The binder covers a largely helical surface of a DUF3806 domain-containing protein from Hymenobacteraceae. Hydrophobic side chains run through the middle of this patch, with acidic residues toward one end and a strand and loop at the other.

The target sequence is: MAETKDKEAIQQLYNKVLPSLAERAYKHLTDVVALFDDFRLEKVVDTWTKDKNAASENEISLENGNVSQIGLQLQLLGFQRPGANAFDLYKDLVFKLEYSSYTVGPDRTITWLEKPYYYQWSNQELEDLAVQWTEEVIDDLTRQLQSLK

The starting design, an 84-residue minibinder, is: SPFNPEERERGLAIYGEILADYYAVLIENGFEPEDAKLIASVMARRFFLYDPYLKKLSEEEREEFTKELMERMLKRYEERKRAQ

In silico complex, binder last:
């Protein structure tokens, strides 16, 4: 049927939705990034987890439309300020690609949102998700710093 | 209402005290004052998620509130230090 997982639906998420979220998330993190030596904010594709509904012979790829997960990965590396031990922060934004819909959350087990394929994200929805995701980063940073003695 | 002066001052007083406590911890742990202020301002972003008044502020109003909040934090920190 027209509203199930397919190659074009996944590519729309990967090429249009994820970059918009990344740009918005970065705008909310500029002052946090300044506290670290380095950062990476990248789109990721899970090419290792087989989709049980997919043909087992095909390689897992965007081109084959058999990817079970895509998302964003944030790495904030090398918090080095006087008075704190060095640490890194890692955050994922996970799009689980199910047969008839996809879910979005901070990991594979937690669902914040569920959307049908080809859903047209509004600017406000993109902004709200980017804020929610980046506030998880702020929470993690706060917890690290509140452990100071 | 976003323009309620009493709610605005209550927020500055409550969160200014909380941040002054944390700022003091950062200074005691050897953070430079400018780094401690930046970290405190990042931590203050959480107040806009949960406080009924602050969550209604526009982005511009949040920026203005944060500037005043940092000033209040520093003022309270200095006042406590001199009282000791």
């Amino acid at each position: 049927m027209a509203e199930t997982k397919d190659k074009e639906a996944i590519q729309q998420l990967y090429n249009k939705v994820l970059p918009s979220l990344a740009e918005r998330a970065y705008k909310h993190l500029t002052d946090v990034v300044a506290l670290f030596d380095d950062f990476r904010l990248e789109k990721v594709v899970d090419t290792w987890t087989k989709d049980k509904n997919a043909a087992s012979e095909n390689e897992i790829s965007l081109e084959n439309g058999n990817v079970s997960q895509i998302g964003l990965q944030l790495q904030l590396l090398g918090f080095q300020r006087p008075g704190a031990n060095a640490f890194d922060l890692y955050k994922d934004l996970v799009f689980k690609l199910e047969y008839s819909s996809y879910t979005v959350g901070p990991d594979r087990t937690i669902t914040w949102l569920e959307k049908p394929y080809y859903y047209q994200w509004s600017n406000q929805e993109l902004e709200d998700l980017a804020v929610q995701w980046t506030e998880e980063v702020i929470d993690d940073l706060t917890r690290q710093l509140q452990s100071l003695k | 209402s976003p323009f309620n002066p009493e709610e605005r001052e209550r927020g500055l007083a409550i969160y200014g005290e909380i941040l002054a406590d944390y700022y003091a911890v950062l200074i005691e742990n050897g953070f430079e004052p400018e780094d401690a202020k930046l970290i405190a301002s990042v931590m203050a972003r959480r107040f806009f998620l949960y406080d009924p008044y602050l969550k209604k502020l526009s982005e511009e109003e949040r920026e203005e509130f944060t500037k005043e909040l940092m000033e209040r934090m520093l003022k309270r920190y200095e006042e406590r230090k001199r009282a000791q």

All structures and outcomes described here are predictions from models, untested by experiment. Every mutation is in the binder, and each mutant is built from and compared with the best design so far.

Asp35Arg, in helix 2, is predicted to bind far better than the starting design. The aspartate forms a salt bridge with target Arg81, whereas the arginine hydrogen-bonds to the backbone of target Leu35 and Gln80. Its length and multiple donors probably let it tie these separate segments together. Binder Ile39 also gains contact with target Phe79. This mutant becomes the best design so far.

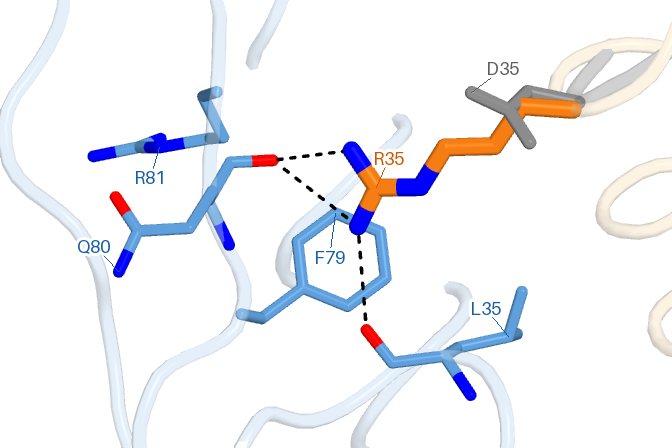
Asp35Arg, with the old side chain in gray, the new in orange, and target Leu35, Phe79, Gln80 and Arg81 in blue. Throughout, dashed lines are the polar contacts of just the one model drawn; the description keeps to bonds found in a majority of the models.

Pairing Phe31Tyr, in the loop before helix 2, with Arg45Gln, within that helix, decreases predicted affinity. Tyrosine keeps the phenylalanine's contacts with target Phe79 and Pro82 but loses Arg81. Glutamine gives up the arginine's salt bridges to target Asp31 and Glu135 and its hydrogen bond to the His28 backbone. Either mutation could be responsible, and a new hydrogen bond from binder Tyr50 to target Glu135 does not compensate.

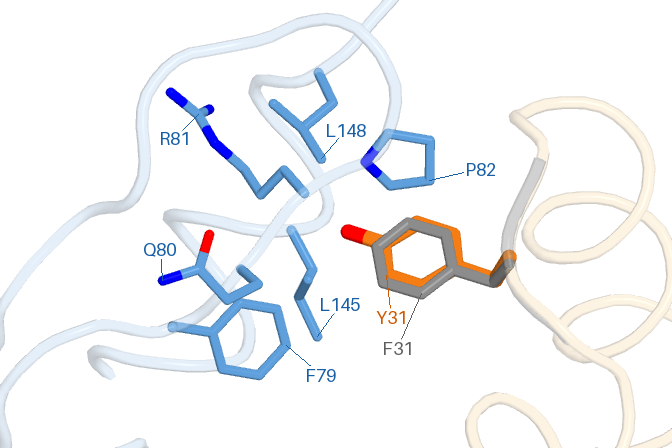
Phe31Tyr beside target Phe79, Arg81 and Pro82.

Phe31Leu underperforms by a wide margin in silico. Phenylalanine lies against target Phe79, Arg81 and Pro82, while leucine retains only Pro82. Since both are hydrophobic, the site appears to need the breadth of an aromatic ring.

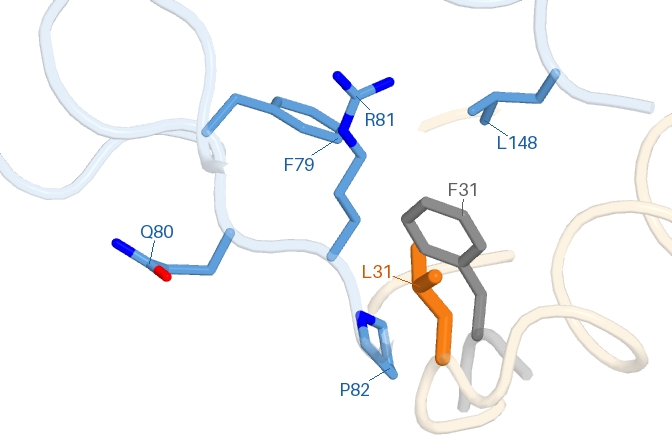
Phe31Leu with target Phe79, Arg81 and Pro82.

Phe31Asp with Val42Ala is strongly disfavored by the calculation. The new aspartate holds on to target Pro82 alone. In helix 2, valine rests on target Asp31 and Leu35, which alanine only grazes. Both mutations remove nonpolar surface, and their costs cannot be separated here.

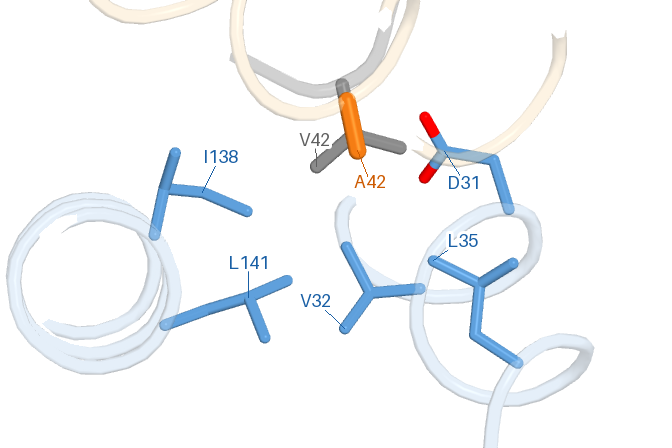
Val42Ala facing target Asp31, Val32, Leu35, Ile138 and Leu141.

Tyr50Arg, in helix 2, leaves predicted affinity about the same and is not kept. The tyrosine has no lasting contact with the target, and the arginine forms a salt bridge with target Asp139. The cost of drawing two charges away from water may offset their attraction.

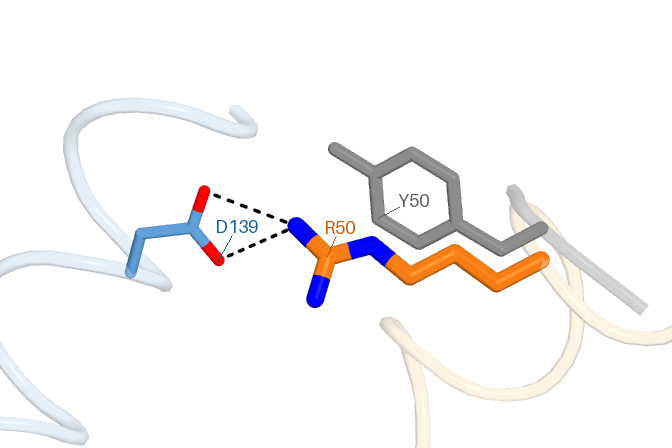
Tyr50Arg and target Asp139.

With Arg35Asn, predicted affinity decreases sharply. Asparagine can donate hydrogen bonds, but it loses those to the backbone of target Leu35 and Gln80 and merely brushes Leu35. It is probably too short to span the gap.

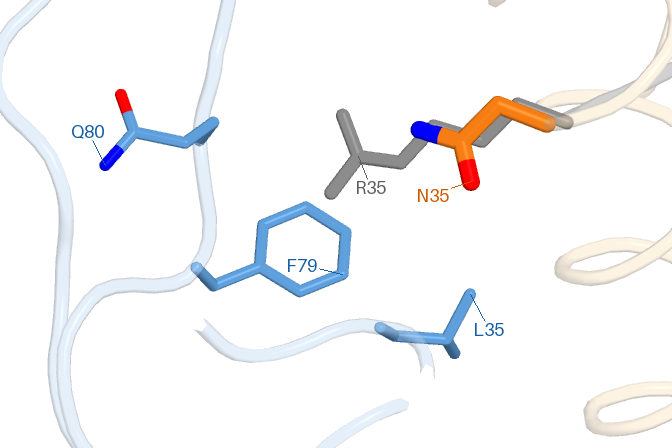
Arg35Asn near target Leu35, Phe79 and Gln80.

The double mutant Arg35His and Arg45Asn is predicted to bind far worse. Histidine makes neither backbone hydrogen bond and only skims target Gln80. Asparagine hydrogen-bonds to target Asp31, in place of an arginine network that also takes in target His28, Glu135 and Ile138. Both losses plausibly contribute, despite some new hydrophobic contacts elsewhere.

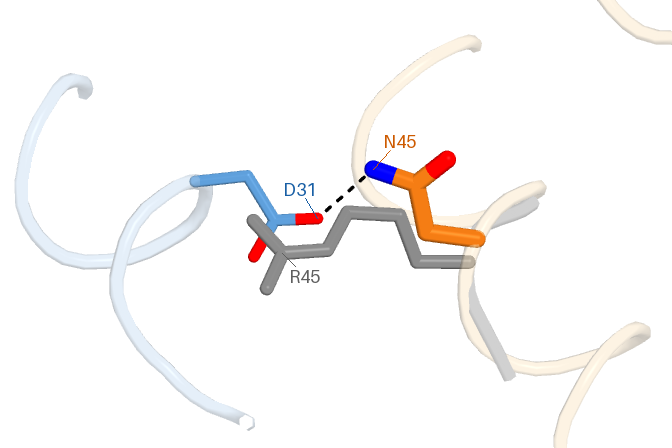
Arg45Asn and target Asp31, with the old binder laid onto the new pose.

The Arg35Glu mutant greatly underperforms in silico. Glutamate finds no stable partner on the target. Its carboxylate cannot donate hydrogen bonds to backbone carbonyls as arginine does, so the variants at this position together suggest a need for both reach and donors.

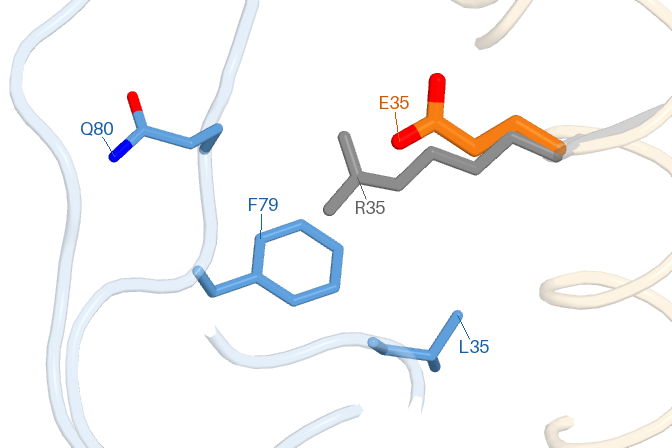
Arg35Glu near target Leu35, Phe79 and Gln80.

Asn29Phe, in helix 1, combined with Arg45Met is disfavored by the calculation. Phenylalanine settles against target Pro82 and Leu148, which the asparagine scarcely reaches. Methionine preserves contact with target Ile138 but drops the arginine's polar interactions. Whatever the added ring contributes, it does not rescue the pair.

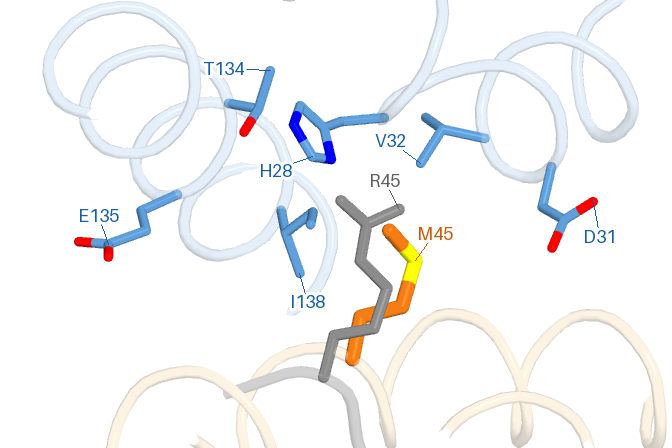
The Arg45Met mutation of this pair, with target His28, Asp31, Glu135 and Ile138.

Arg45Met alone is also predicted to bind worse. Methionine mimics the nonpolar stem of arginine against target Ile138, but cannot form salt bridges with Asp31 and Glu135 or donate to the His28 backbone. The charged tip therefore seems to matter, and its loss could account for the preceding result.

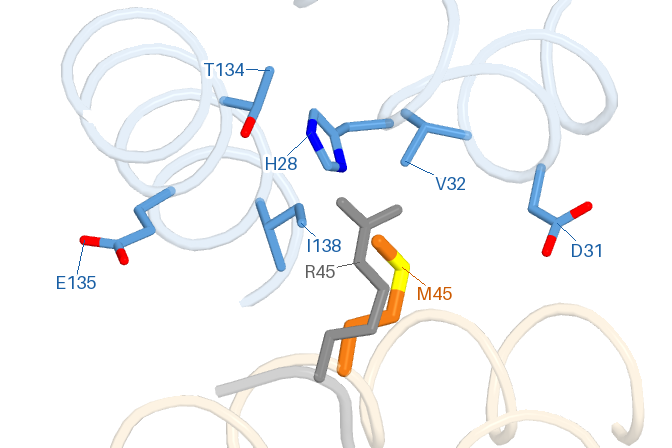
Arg45Met among target His28, Asp31, Glu135 and Ile138.

Combining Phe31Leu with Arg45Glu brings a large decrease in predicted affinity. The binder cannot be placed reliably on the target, so contacts offer no explanation. Phe31Leu is already costly alone, and a glutamate would be expected to suit the acidic patch poorly.

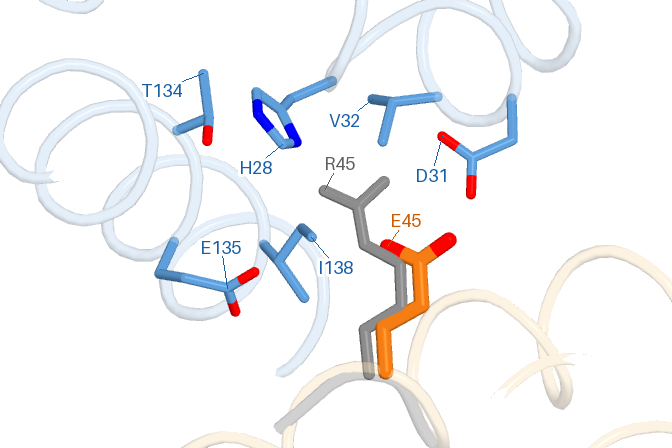
Arg45Glu near target His28, Asp31, Glu135 and Ile138, with the mutant laid onto the earlier design's pose.

Tyr22Glu, in helix 1, outperforms the best design so far in silico. Tyrosine lies against target Leu145 and Gln146 and hydrogen-bonds to the Leu145 backbone; glutamate instead forms a hydrogen bond with Gln146. A polar side chain may suit this edge of the interface, although the contacts alone do not explain the gain. Tyr22Glu is carried forward with Asp35Arg.

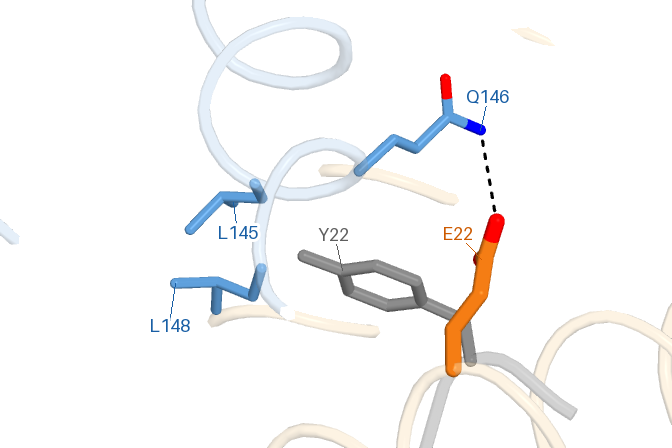
Tyr22Glu beside target Leu145, Gln146 and Leu148.

Ala44Gly, in helix 2, makes no appreciable difference to the calculation. Neither residue is in sustained contact with the target, which fits the neutral result. The alanine stays.

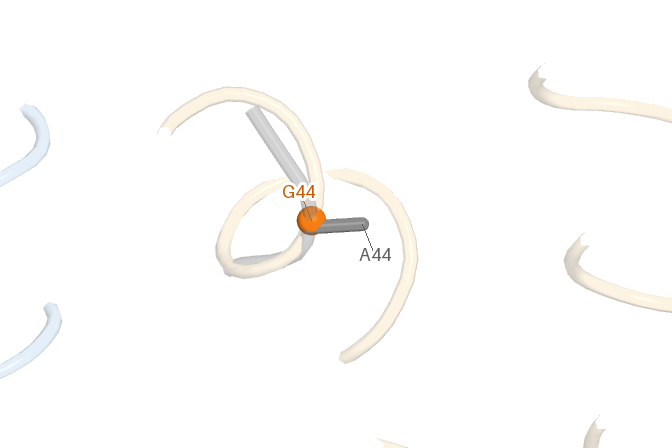
Ala44Gly, with no target residue close enough to be drawn.

Arg45Glu on its own decreases predicted affinity. Glutamate still leans on target Ile138, but the hydrogen bond to the His28 backbone disappears, and a negative charge now sits beside target Asp31. Trading a salt bridge for repulsion is a likely part of the penalty.

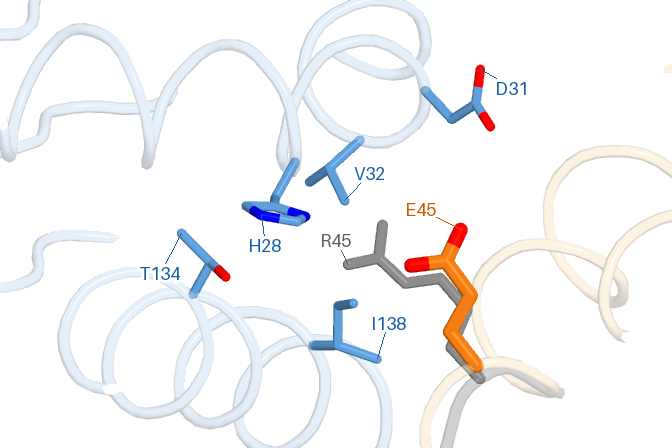
Arg45Glu with target His28, Asp31 and Ile138.

Arg46Gln, at the next position in helix 2, underperforms in silico. Glutamine keeps the arginine's contact with target Thr142 and even adds hydrogen bonds to Asp139 and Thr142, while binder Glu22 loses its bond to target Gln146. That loss, or the removal of positive charge near an acidic surface, may outweigh the new bonds.

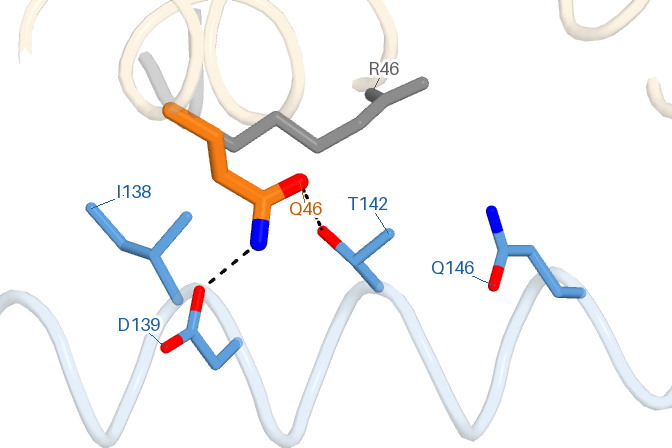
Arg46Gln facing target Ile138, Asp139, Thr142 and Gln146.

Met43Asn, also in helix 2, is predicted to bind worse. Methionine's contact with target Leu145 gives way to a hydrogen bond with Thr142. Binder Ile39 also parts from Leu145, and binder Glu22 loses its bond to target Gln146. A short polar residue seems a poor substitute in this hydrophobic cluster.

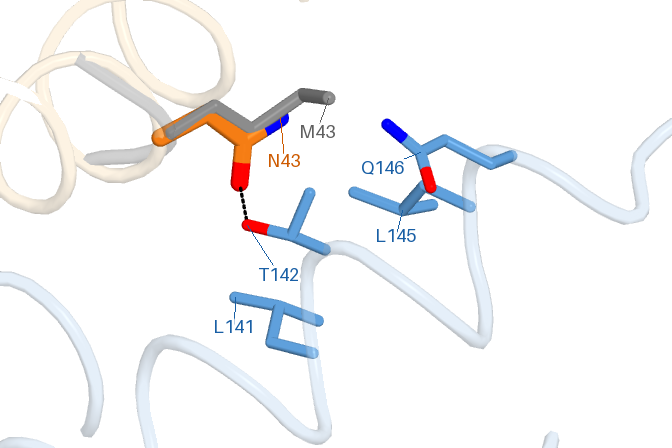
Met43Asn with target Leu141, Thr142, Leu145 and Gln146.

With Met70Tyr, in helix 3, predicted affinity is essentially unchanged. Neither side chain engages the target consistently, so the ring presumably has nothing to add. The mutation is not retained.

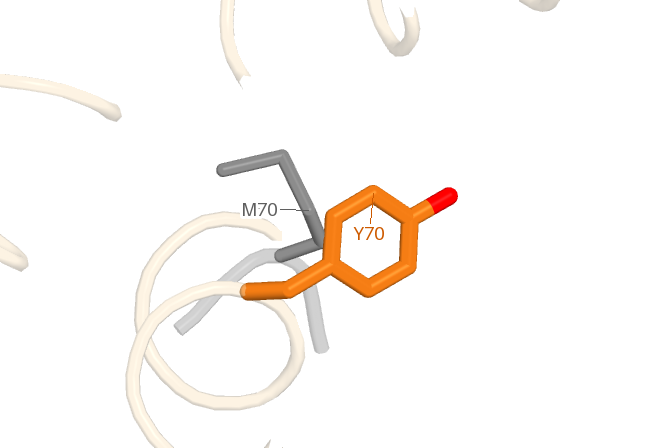
Met70Tyr, with no target residue near enough to be shown.

Leu49Ser together with Tyr50Arg, both in helix 2, is favored by the calculation. Serine touches target Glu135 as leucine does, and arginine adds a salt bridge to target Asp139. Tyr50Arg alone is neutral in an earlier background, so the gain may come from placing a small polar residue beside the glutamate, or from the combination; Leu49Ser is not tested separately. Both mutations join the best design so far.

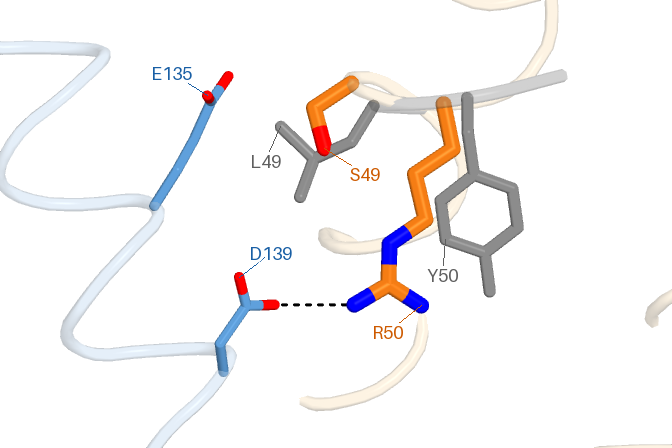
Leu49Ser and Tyr50Arg beside target Glu135 and Asp139.

Arg50Lys performs about equally in silico. Lysine preserves the salt bridge with target Asp139, suggesting that either positive side chain serves here. The arginine remains.

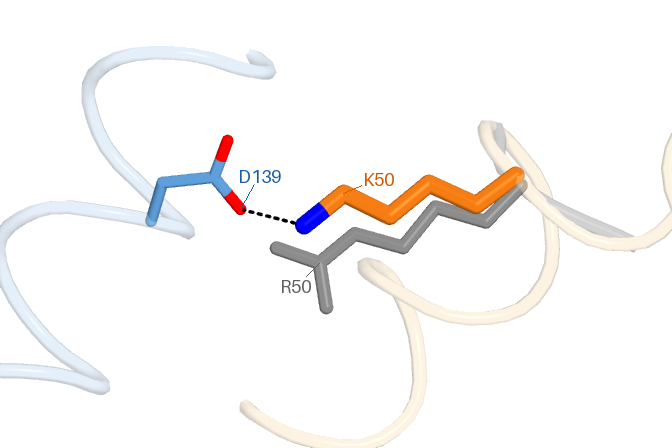
Arg50Lys and target Asp139.

The best design overall carries Tyr22Glu, Asp35Arg, Leu49Ser and Tyr50Arg. It is predicted to bind far better than the start, and its interface is modelled with confidence.

Its sequence is: SPFNPEERERGLAIYGEILADEYAVLIENGFEPERAKLIASVMARRFFSRDPYLKKLSEEEREEFTKELMERMLKRYEERKRAQ

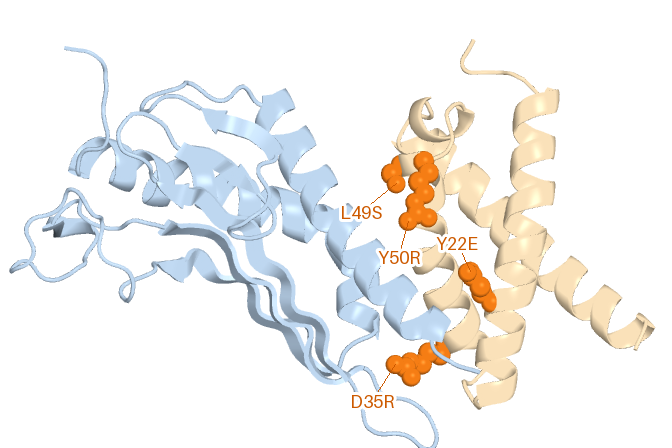
The final complex, with the target in pale blue, the binder in pale orange and side chains that differ from the start as orange spheres.

Against this target, the predictions favor an interface carried by helix 2 and the loop before it. Binder position 35 calls for arginine, a long donor that reaches the backbone of target Leu35 and Gln80, and position 31 for phenylalanine against target Phe79, Arg81 and Pro82. Binder Ile39, Val42 and Met43 form a hydrophobic center over target Leu35, Phe79 and Leu145, though only Met43 is tested alone. At the acidic end, the calculation favors arginine at binder positions 45 and 46, and serine at 49 paired with arginine or lysine at 50. At binder position 22, beside target Gln146, it prefers glutamate to tyrosine.

The predictions argue against a shorter or acidic residue at 35, removing the ring at 31, placing a small polar residue at 43, or giving up the positive charge at 45 or 46, even when the replacement brings a new hydrogen bond.